User: The target is a putative acyl carrier protein from Terriglobia: MNTVNQEHILTDVLNLLKDLSRDWEYSGEITPDTLIFADLGFESIDAVILASFVQKHYGRPFPFPQLLAEIGQRDTKDLRISELVGFIHQHLNGAAAAGAHS

The starting antibody Fv is: VH: QVQLQQPGAELVMPGASVKLSCKASGYTYPYSFMHWVKQRPGEGLEWIGEIDPGYGIINDNQKFKGKATLTVDKSSSTAYMQLSSLTSEDSAVYYCARTDLTEDLSEGMRYWGQGTSVTVSS VL: DIQMTQSPSSLSASLGGKVTITCKASQDIYYYLAWYQHKPGKGPRLLIHYHSILQPGIPSRFSGSGSGRDYSFSISNLEPVDIATYYCLQGSVYDTFGAGTKLELK

Predicted starting complex, target first:
Amino acid sequence: MNTVNQEHILTDVLNLLKDLSRDWEYSGEITPDTLIFADLGFESIDAVILASFVQKHYGRPFPFPQLLAEIGQRDTKDLRISELVGFIHQHLNGAAAAGAHS
Amino acid sequence: QVQLQQPGAELVMPGASVKLSCKASGYTYPYSFMHWVKQRPGEGLEWIGEIDPGYGIINDNQKFKGKATLTVDKSSSTAYMQLSSLTSEDSAVYYCARTDLTEDLSEGMRYWGQGTSVTVSS
Amino acid sequence: DIQMTQSPSSLSASLGGKVTITCKASQDIYYYLAWYQHKPGKGPRLLIHYHSILQPGIPSRFSGSGSGRDYSFSISNLEPVDIATYYCLQGSVYDTFGAGTKLELK
């Protein structure tokens, strides 16, 4: 059973962010509505480090460069924690079925 | 300008342990991984594992669990790999290599040592 | 873990010619693929990362392409200095090398 629900993923993401904030000296509350760049104060390199930690935590690749490219096309170039959780959930649960549709 | 210095050779007895070193010099970058790669004579490259000195994260190939132990000494910019319970299967060249994380999300192993040749003799 | 199938295992080619090497992953690796050159007595050399991005200082006659599970690497206008063994690497978490391709001159 390798399906992971969004509540577990949120917990995992919050824990990874907590580890990063120790190194980046962040002490604010982090919620699903928190913005990664505007609220957490991430620079691009911090997002890369987070992406690396997510991939290592789940033990598999995710298309993070595509996600970052999509964010760069937005009017507000940012990402909510809930959006990151949804992205991870989609690629943990949907990747095996993607080749079945054309 | 980053250089990775490895000893050229180690001759060791079966059953013993050896600790291989990889000293980094040149510019310092905090967001990096040090990798270790094995190549037996006539064979291809095999990834052993990596260590992140900043966050203390170690990811290794399950095949080398119990065989290889990765550590780092940040004060001397030196990474180490200890190989234990040596057998003839461990006779190989061992490379260290470094990846620097950048805004591109993925960098390859851009910097490589010249390798340490380990010979396990009986 | 992700398996990489690299083909062919060896190649013979003429100076000035073109060769193509392929790697197939056991699952989608989302472009997380690099290509390395390895000559006897030296450490490997990174040529291409993220499937197609050429490293600084690497001649443009080296190229990479692909998506999903299927990736290709090509050398055009072959020179004597290109004689080496070439490896793909999927490099997201638990890095995996292909078995290698030995390039020789005819």
């Amino acid at each position: 059973m390798n399906t992971v629900n969004q509540e577990h993923i949120l917990t995992d993401v919050l824990n990874l962010l907590k580890d990063l904030s120790r190194d980046w000296e962040y002490s604010g509350e982090i919620t699903p509505d928190t913005l990664i760049f505007a609220d957490l104060g991430f620079e691009s390199i911090d997002a890369v480090i987070l992406a690396s930690f997510v991939q290592k935590h789940y033990g598999r690749p995710f298309p993070f460069p595509q996600l970052l490219a999509e964010i760069g096309q937005r009017d507000t170039k940012d990402l909510r924690i809930s959006e990151l959780v949804g992205f991870i959930h989609q690629h943990l649960n949907g990747a095996a079925a993607a080749g079945a549709h054309s | 300008q980053v250089q990775l210095q490895q000893p050229g050779a180690e001759l060791v007895m079966p059953g013993a342990s050896v600790k291989l070193s990889c000293k980094a010099s040149g510019y310092t970058y905090p967001y990096s991984f040090m990798h270790w790669v094995k190549q037996r004579p006539g064979e291809g490259l095999e990834w052993i594992g990596e260590i992140d000195p900043g966050y203390g994260i170690i990811n290794d190939n399950q095949k080398f669990k119990g065989k290889a132990t990765l550590t780092v000494d940040k004060s001397s910019s030196t990474a180490y790999m200890q190989l234990s319970s040596l057998t003839s299967e461990d006779s190989a060249v061992y490379y260290c290599a470094r990846t620097d994380l950048t805004e591109d999300l993925s960098e390859g192993m851009r910097y490589w040592g010249q390798g340490t040749s380990v010979t396990v003799s009986s | 873990d992700i398996q990489m199938t690299q083909s062919p295992s060896s190649l013979s080619a003429s100076l000035g010619g073109k060769v193509t090497i392929t790697c197939k992953a056991s699952q989608d690796i989302y472009y997380y693929l690099a290509w390395y050159q390895h000559k006897p007595g030296k450490g490997p050399r990174l040529l291409i990362h993220y499937h197609s991005i050429l490293q600084p200082g690497i001649p443009s006659r080296f190229s990479g392409s692909g998506s999903g599970r299927d990736y290709s690497f090509s050398i055009s206008n072959l020179e004597p200095v290109d004689i080496a063994t070439y490896y793909c690497l999927q490099g997201s978490v638990y890095d995996t090398f292909g078995a290698g391709t030995k390039l020789e001159l005819k």

All structures and binding effects here are predicted by computation, with no experimental measurement.

Numbering each chain sequentially, what happens with tryptophan in place of heavy Tyr31, glutamine in place of heavy Asn59 and tryptophan in place of light Ile29?

Advisor: Predicted affinity decreases sharply. Originally, Tyr31 rests on target Ile45 and Ile49, Asn59 lies against target Lys56, and Ile29 grazes target Pro61. The mutant has no reliable pose, and no single mutation can be blamed.

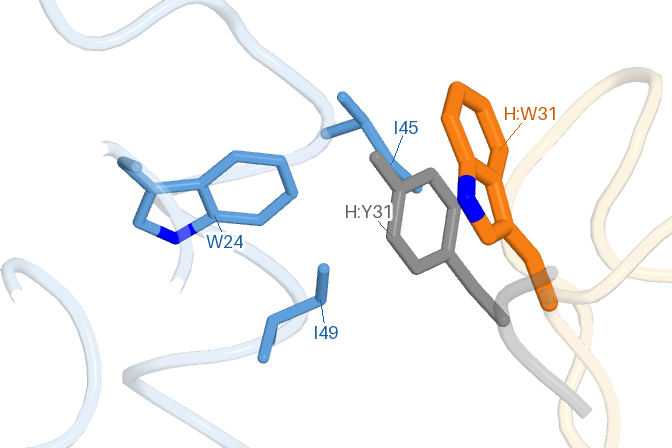
Tryptophan (orange) in place of heavy Tyr31 (gray), overlaid on the incumbent's pose near target Trp24, Ile45 and Ile49 (blue). Here and below, any dashes link polar atoms that lie close in one sampled model; a bond that most other predictions lack is treated as absent in the text.

User: What about valine in place of light Asp28?

Advisor: The predicted effect is negative. Both side chains only brush target Pro61, so the contacts offer no explanation.

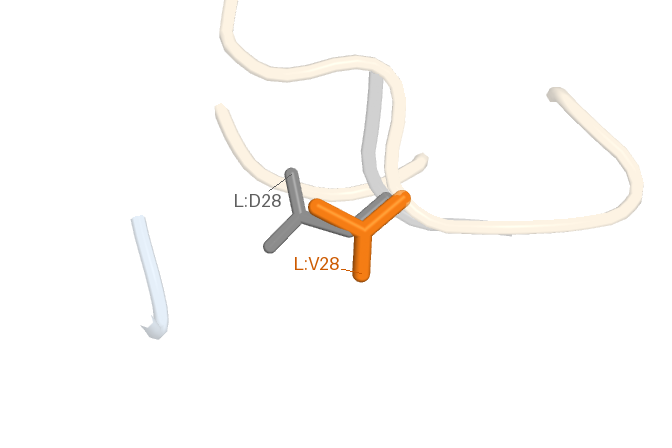
Valine in place of light Asp28, with no target residue close enough to draw.

User: And leucine in place of heavy Tyr31?

Advisor: Predicted affinity decreases. The binding pose becomes uncertain, but this CDR-H1 tyrosine's flat ring may cover target Ile45 and Ile49 better than leucine can.

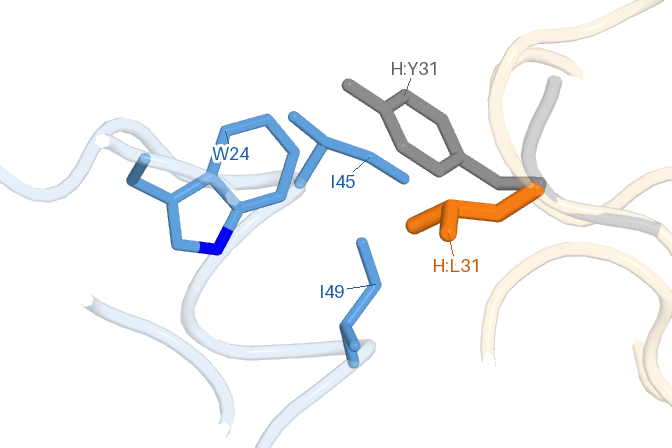
Leucine in place of heavy Tyr31, overlaid near target Ile45 and Ile49.

User: How about asparagine in place of heavy Leu101, valine in place of heavy Leu105 and lysine in place of light Tyr30?

Advisor: The predicted effect is strongly negative. In the incumbent, Leu101 meets target Ile49, Leu105 meets target Val48, Pro65 and Leu68, and Tyr30 covers target Pro61, Phe62 and Pro63. The mutant cannot be placed confidently; smaller or more polar replacements plausibly suit these nonpolar surfaces poorly.

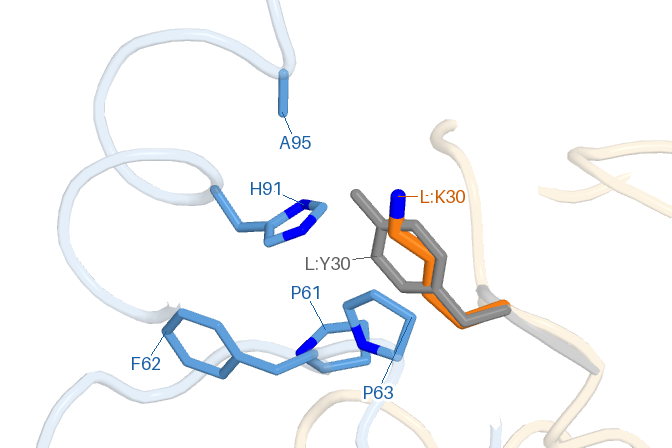
Lysine in place of light Tyr30, overlaid near target Pro61, Phe62 and Pro63.

User: What of phenylalanine in place of heavy Thr102 and serine in place of heavy Glu103?

Advisor: Predicted affinity decreases greatly. In the incumbent's CDR-H3, Thr102 skims target Ile45 and Val48, and Glu103 sits against target Ser44. Crowding or lost contact could be responsible, but no dependable pose emerges.

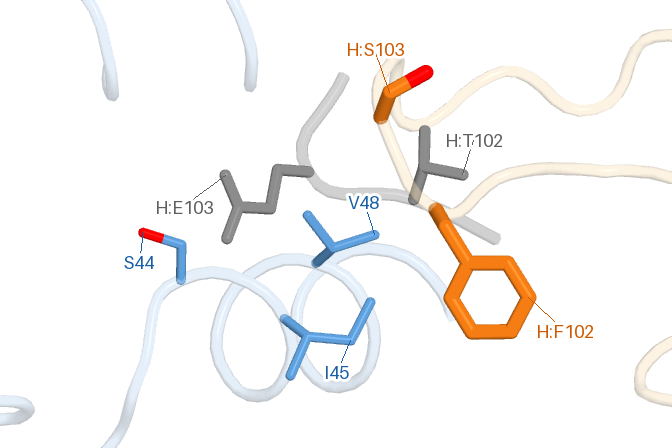
Phenylalanine and serine in place of heavy Thr102 and Glu103, overlaid near target Ser44, Ile45 and Val48.

User: And leucine in place of both heavy Tyr55 and heavy Thr102?

Advisor: Here the predicted effect is negative. Tyr55 in CDR-H2 spans target Leu20, Asp23 and Phe53, whereas leucine keeps only Phe53. Leu102 just grazes target Ile45. Reduced coverage at 55 may contribute, though it is not isolated.

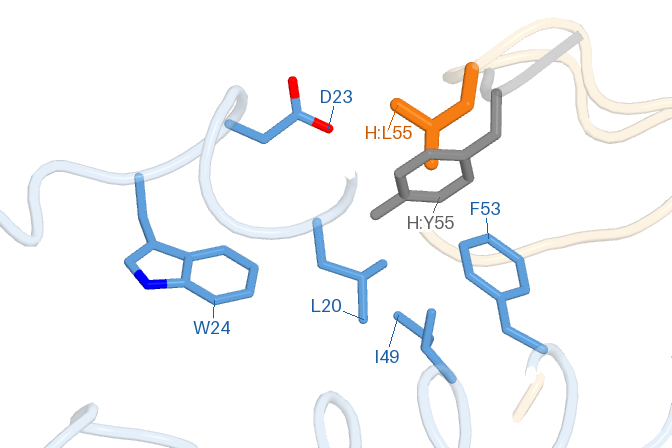
Leucine in place of heavy Tyr55, near target Leu20, Asp23 and Phe53.

User: What does aspartate in place of heavy Asn59 do?

Advisor: Predicted affinity decreases steeply. Asn59 lies against target Lys56, which an acid might be expected to suit, yet the pose turns unreliable. The contacts leave this unexplained.

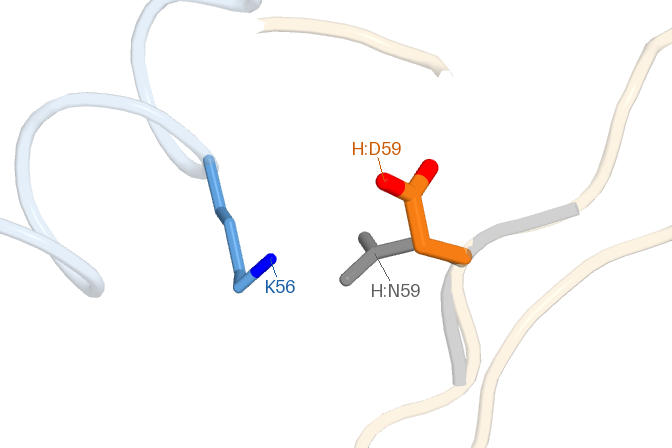
Aspartate in place of heavy Asn59, overlaid near target Lys56.

User: How about arginine in place of both heavy Tyr31 and heavy Thr102, with lysine in place of light Tyr30?

Advisor: The predicted effect is large and negative. No pose is trustworthy, but all these positions face nonpolar target residues, around Ile45 or Pro61, where burying charge is probably costly.

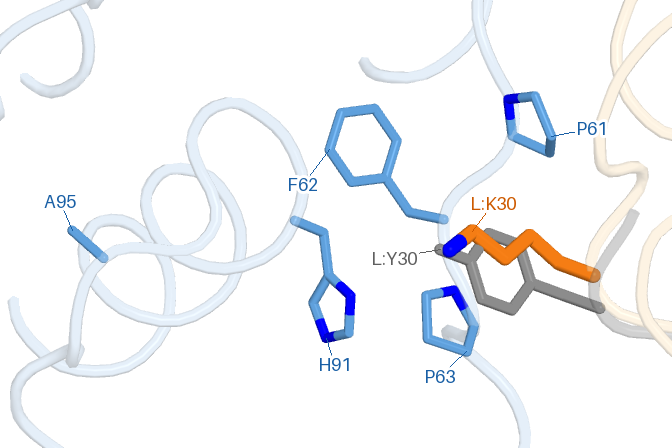
Lysine in place of light Tyr30, near target Pro61, Phe62 and Pro63.

User: And phenylalanine in place of heavy Tyr55, with leucine in place of light Tyr32?

Advisor: Predicted affinity decreases. Tyr32 in CDR-L1 contacts target Pro61 and hydrogen-bonds to target Gln55 and the Phe62 backbone, bonds leucine's side chain cannot make. Position 55 also loses its hydroxyl. With the pose uncertain, either could matter.

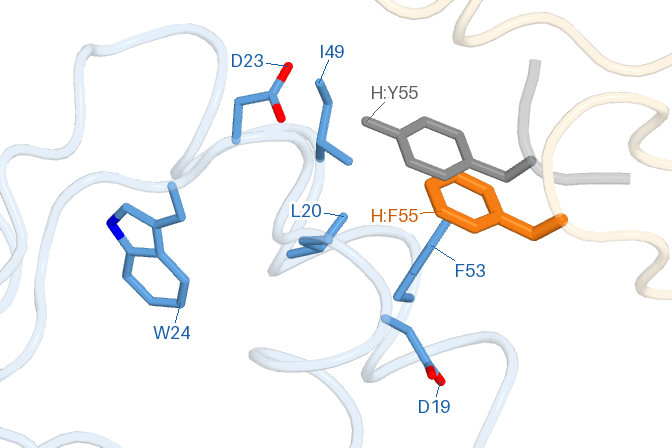
Phenylalanine in place of heavy Tyr55, near target Leu20, Asp23 and Phe53.

User: What about asparagine in place of light Asp28?

Advisor: The predicted effect is negative. Asparagine still brushes target Pro61, and now Ala98 and Gly99. Since valine also scores as a predicted loss, aspartate's charge may help in a way the contacts do not reveal.

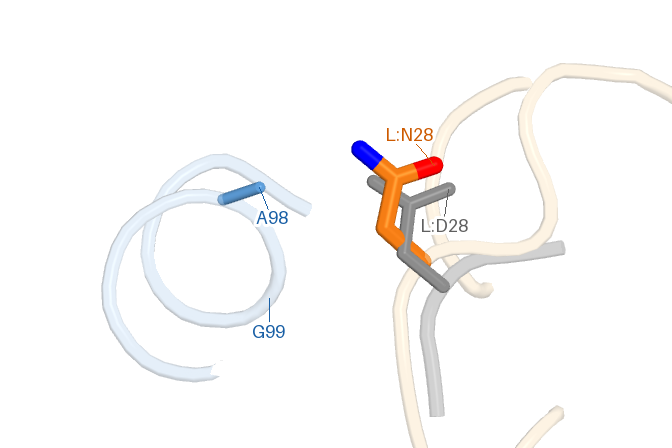
Asparagine in place of light Asp28, near target Ala98 and Gly99.

User: What of tryptophan in place of heavy Phe33, asparagine in place of light Tyr30 and leucine in place of light Tyr32?

Advisor: A large decrease in affinity is predicted. Phe33 ordinarily leans on target Lys56, while the tyrosines hold the target's Pro61 loop. Removing their rings may loosen that hold, though the mutant gives no convincing pose.

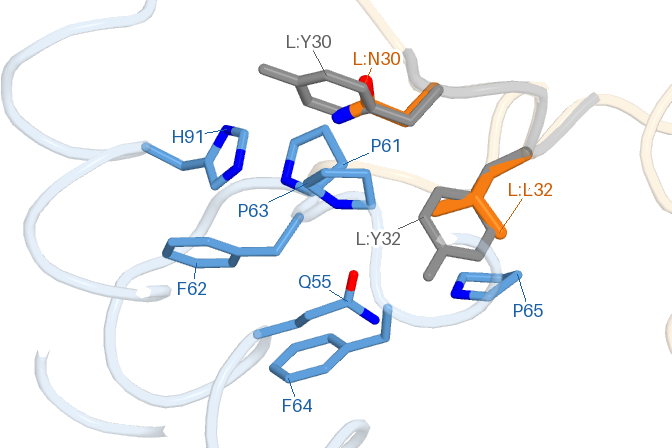
Asparagine and leucine in place of light Tyr30 and Tyr32, overlaid near target Gln55, Pro61 and Phe62.

User: On the light chain, how about leucine in place of Tyr30, phenylalanine in place of Tyr31 and asparagine in place of Val93?

Advisor: Predicted affinity decreases markedly. Besides Tyr30's loop contacts, this puts at risk Tyr31's faint touch on target Gln66 and Val93's fit against target Gln55, Lys56, Gly59 and Arg60. The pose is unresolved, and the effects are inseparable.

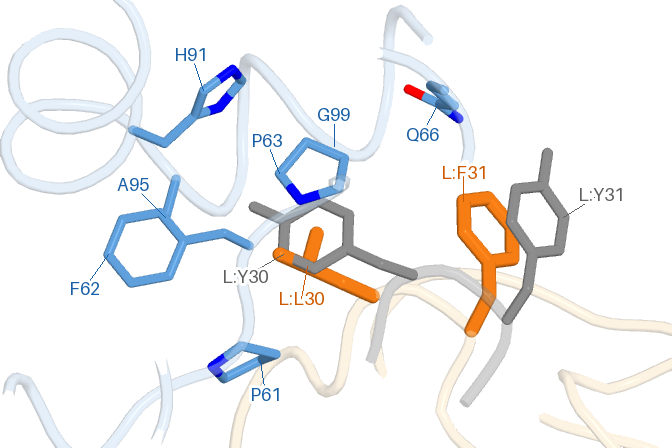
Leucine and phenylalanine in place of light Tyr30 and Tyr31, near target Pro61, Pro63 and Gln66.

User: And arginine in place of heavy Ile57, with glycine in place of light Ser92?

Advisor: Predicted affinity increases, and this mutant becomes the incumbent. Arg57 keeps isoleucine's contact with target Phe53 while its charged tip forms a salt bridge with target Asp19. Ser92 rests on target Pro61, whereas glycine merely skims it and Gln55. The bridge is a plausible cause, but is not tested alone.

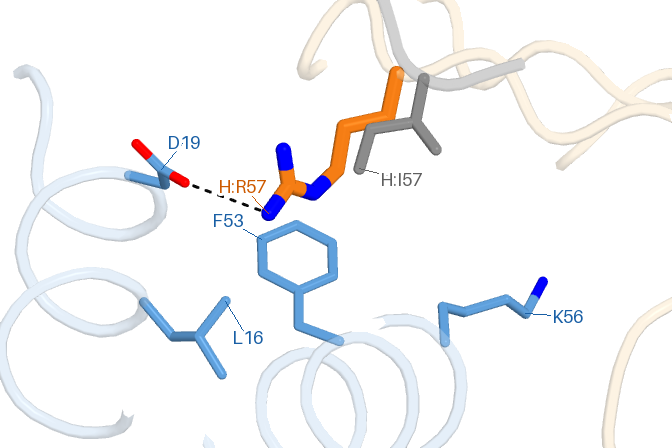
Arginine in place of heavy Ile57, near target Asp19 and Phe53.

User: What about lysine in place of heavy Gly54, serine in place of heavy Thr102 and glycine in place of light Tyr31?

Advisor: Predicted affinity is essentially unchanged, so the incumbent stays. Position 54 trades a backbone hydrogen bond with target Arg22 for a salt bridge with target Asp46. The other two positions lose their faint contacts, while light Tyr30 gains a hydrogen bond to target Arg60. Gains and losses may cancel.

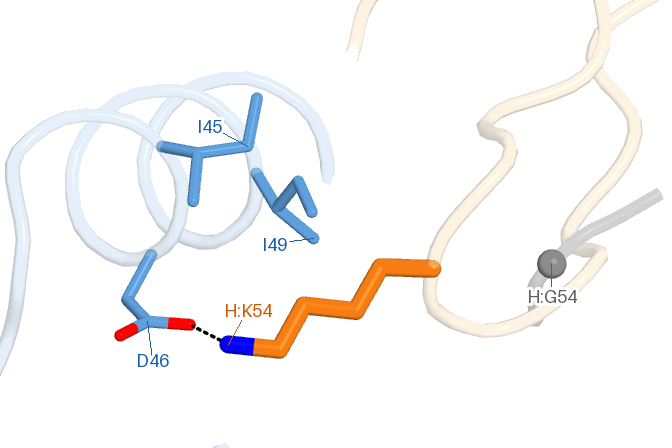
Lysine in place of heavy Gly54, near target Ile45, Asp46 and Ile49.

User: And glycine in place of light Tyr30?

Advisor: The predicted effect is strongly negative. Glycine leaves no side chain to cover target Pro61, Phe62 and Pro63, and the pose becomes doubtful. Aromatic rings pack well against proline, so this tyrosine probably serves as an anchor.

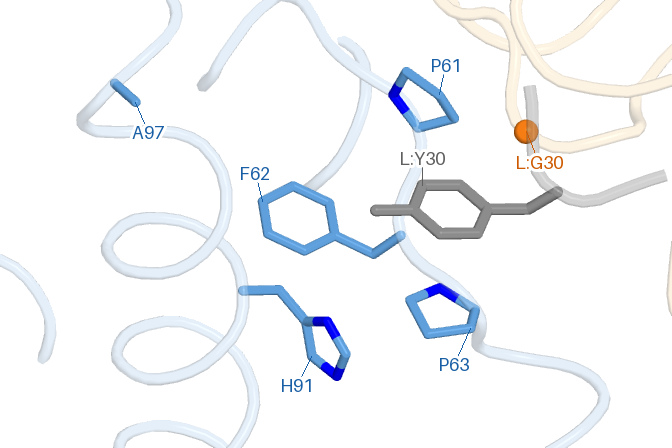
Glycine in place of light Tyr30, near target Pro61, Phe62 and Pro63.

User: What does phenylalanine in place of heavy Asp52 do?

Advisor: Predicted affinity increases, giving a new incumbent. Asp52 has no persistent target contact, while phenylalanine settles against target Ile49 and Phe53. A nonpolar ring likely suits this hydrophobic helix face better than a charge.

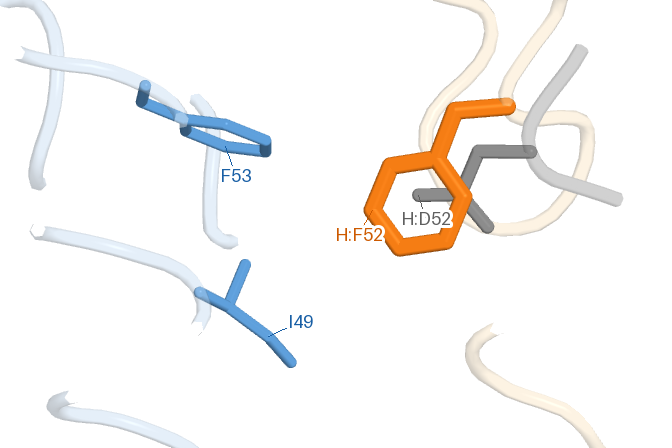
Phenylalanine in place of heavy Asp52, near target Ile49 and Phe53.

User: On the heavy chain, how about glutamine in place of Tyr29, aspartate in place of Asn59 and phenylalanine in place of Leu105?

Advisor: The predicted effect is neutral, and none is kept. Position 29 stops grazing target Ile45, and Phe105 adds target Ala51 and Phe64 to leucine's contacts. Asp59 forms a salt bridge with target Lys56, but heavy Arg57 loses its bridge to target Asp19. Given its earlier result, Asp59's effect seems to depend on context.

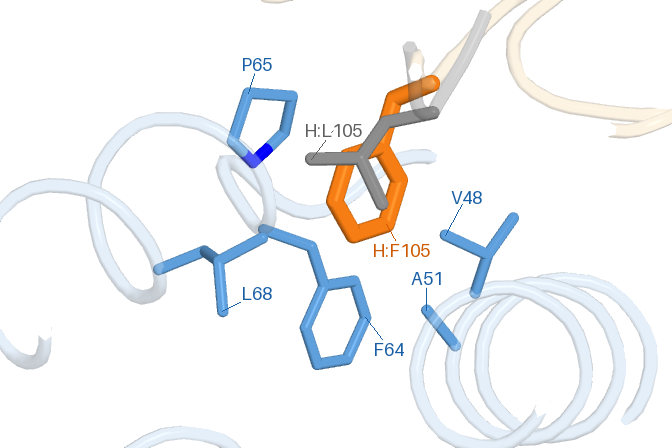
Phenylalanine in place of heavy Leu105, near target Val48, Ala51, Phe64, Pro65 and Leu68.

User: And tyrosine in place of heavy Phe33, glutamate in place of heavy Gly54 and phenylalanine in place of heavy Leu105?

Advisor: The predicted effect is positive, and all three are kept. In the incumbent, Phe33 only brushes target Ser52 and Gly54 makes no lasting contact. Now Tyr33's hydroxyl hydrogen-bonds to Ser52, and Glu54 forms a salt bridge with target Arg22, which heavy Tyr55 also contacts. Phe105 extends the hydrophobic packing to target Phe64. Their shares cannot be separated.

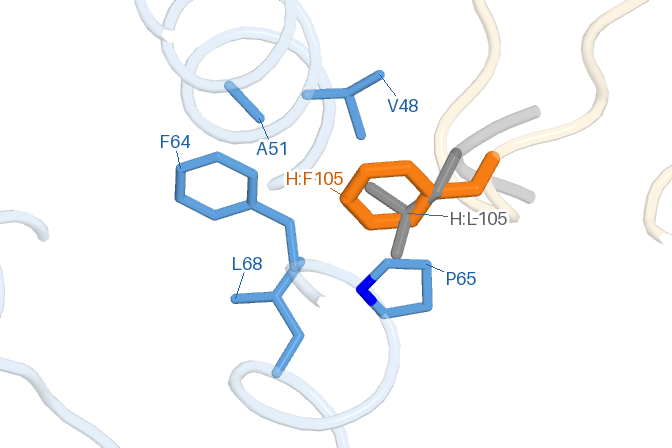
Phenylalanine in place of heavy Leu105, near target Val48, Phe64, Pro65 and Leu68.

User: Which design is best overall?

Advisor: That last mutant, with a confidently modelled interface and much higher predicted affinity than the start. It carries heavy Tyr33, Phe52, Glu54, Arg57 and Phe105, plus light Gly92: VH: QVQLQQPGAELVMPGASVKLSCKASGYTYPYSYMHWVKQRPGEGLEWIGEIFPEYGRINDNQKFKGKATLTVDKSSSTAYMQLSSLTSEDSAVYYCARTDLTEDFSEGMRYWGQGTSVTVSS VL: DIQMTQSPSSLSASLGGKVTITCKASQDIYYYLAWYQHKPGKGPRLLIHYHSILQPGIPSRFSGSGSGRDYSFSISNLEPVDIATYYCLQGGVYDTFGAGTKLELK

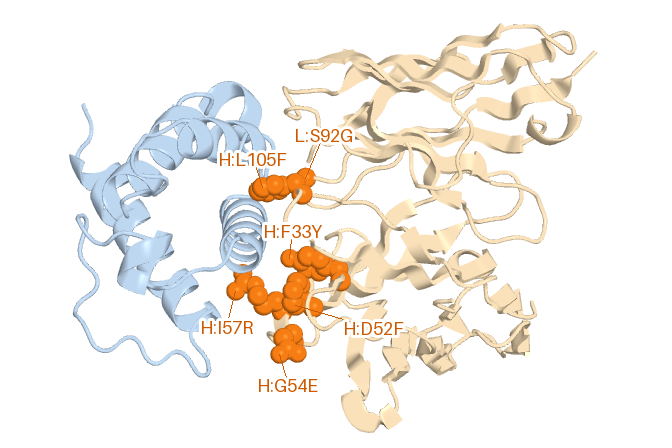
The final complex, with the target pale blue, the binder pale orange and the changed side chains as orange spheres.

User: What does this target want from a binder?

Advisor: The predictions favor aromatic and nonpolar side chains on its hydrophobic surfaces: heavy Tyr31, Tyr55 and Leu101 over target Ile45, Ile49 and Phe53, and leucine or phenylalanine at heavy 105 by target Val48 and Pro65. Heavy Phe52 is favored too, although it is not among the final model's main contacts. The target's Pro61 loop suits light Tyr30, Tyr32 and Val93.

Polar partners complete the modelled interface: heavy Glu50, Glu54 and Arg57 pair with target Lys56, Arg22 and Asp19 respectively, and heavy Tyr33 bonds to target Ser52.

The predictions disfavor replacing heavy Tyr31, light Tyr30 or light Asp28 and, less certainly, trimming heavy Tyr55 or light Tyr32 or putting charges against nonpolar patches. A new salt bridge does not guarantee a predicted gain, particularly when another contact is lost.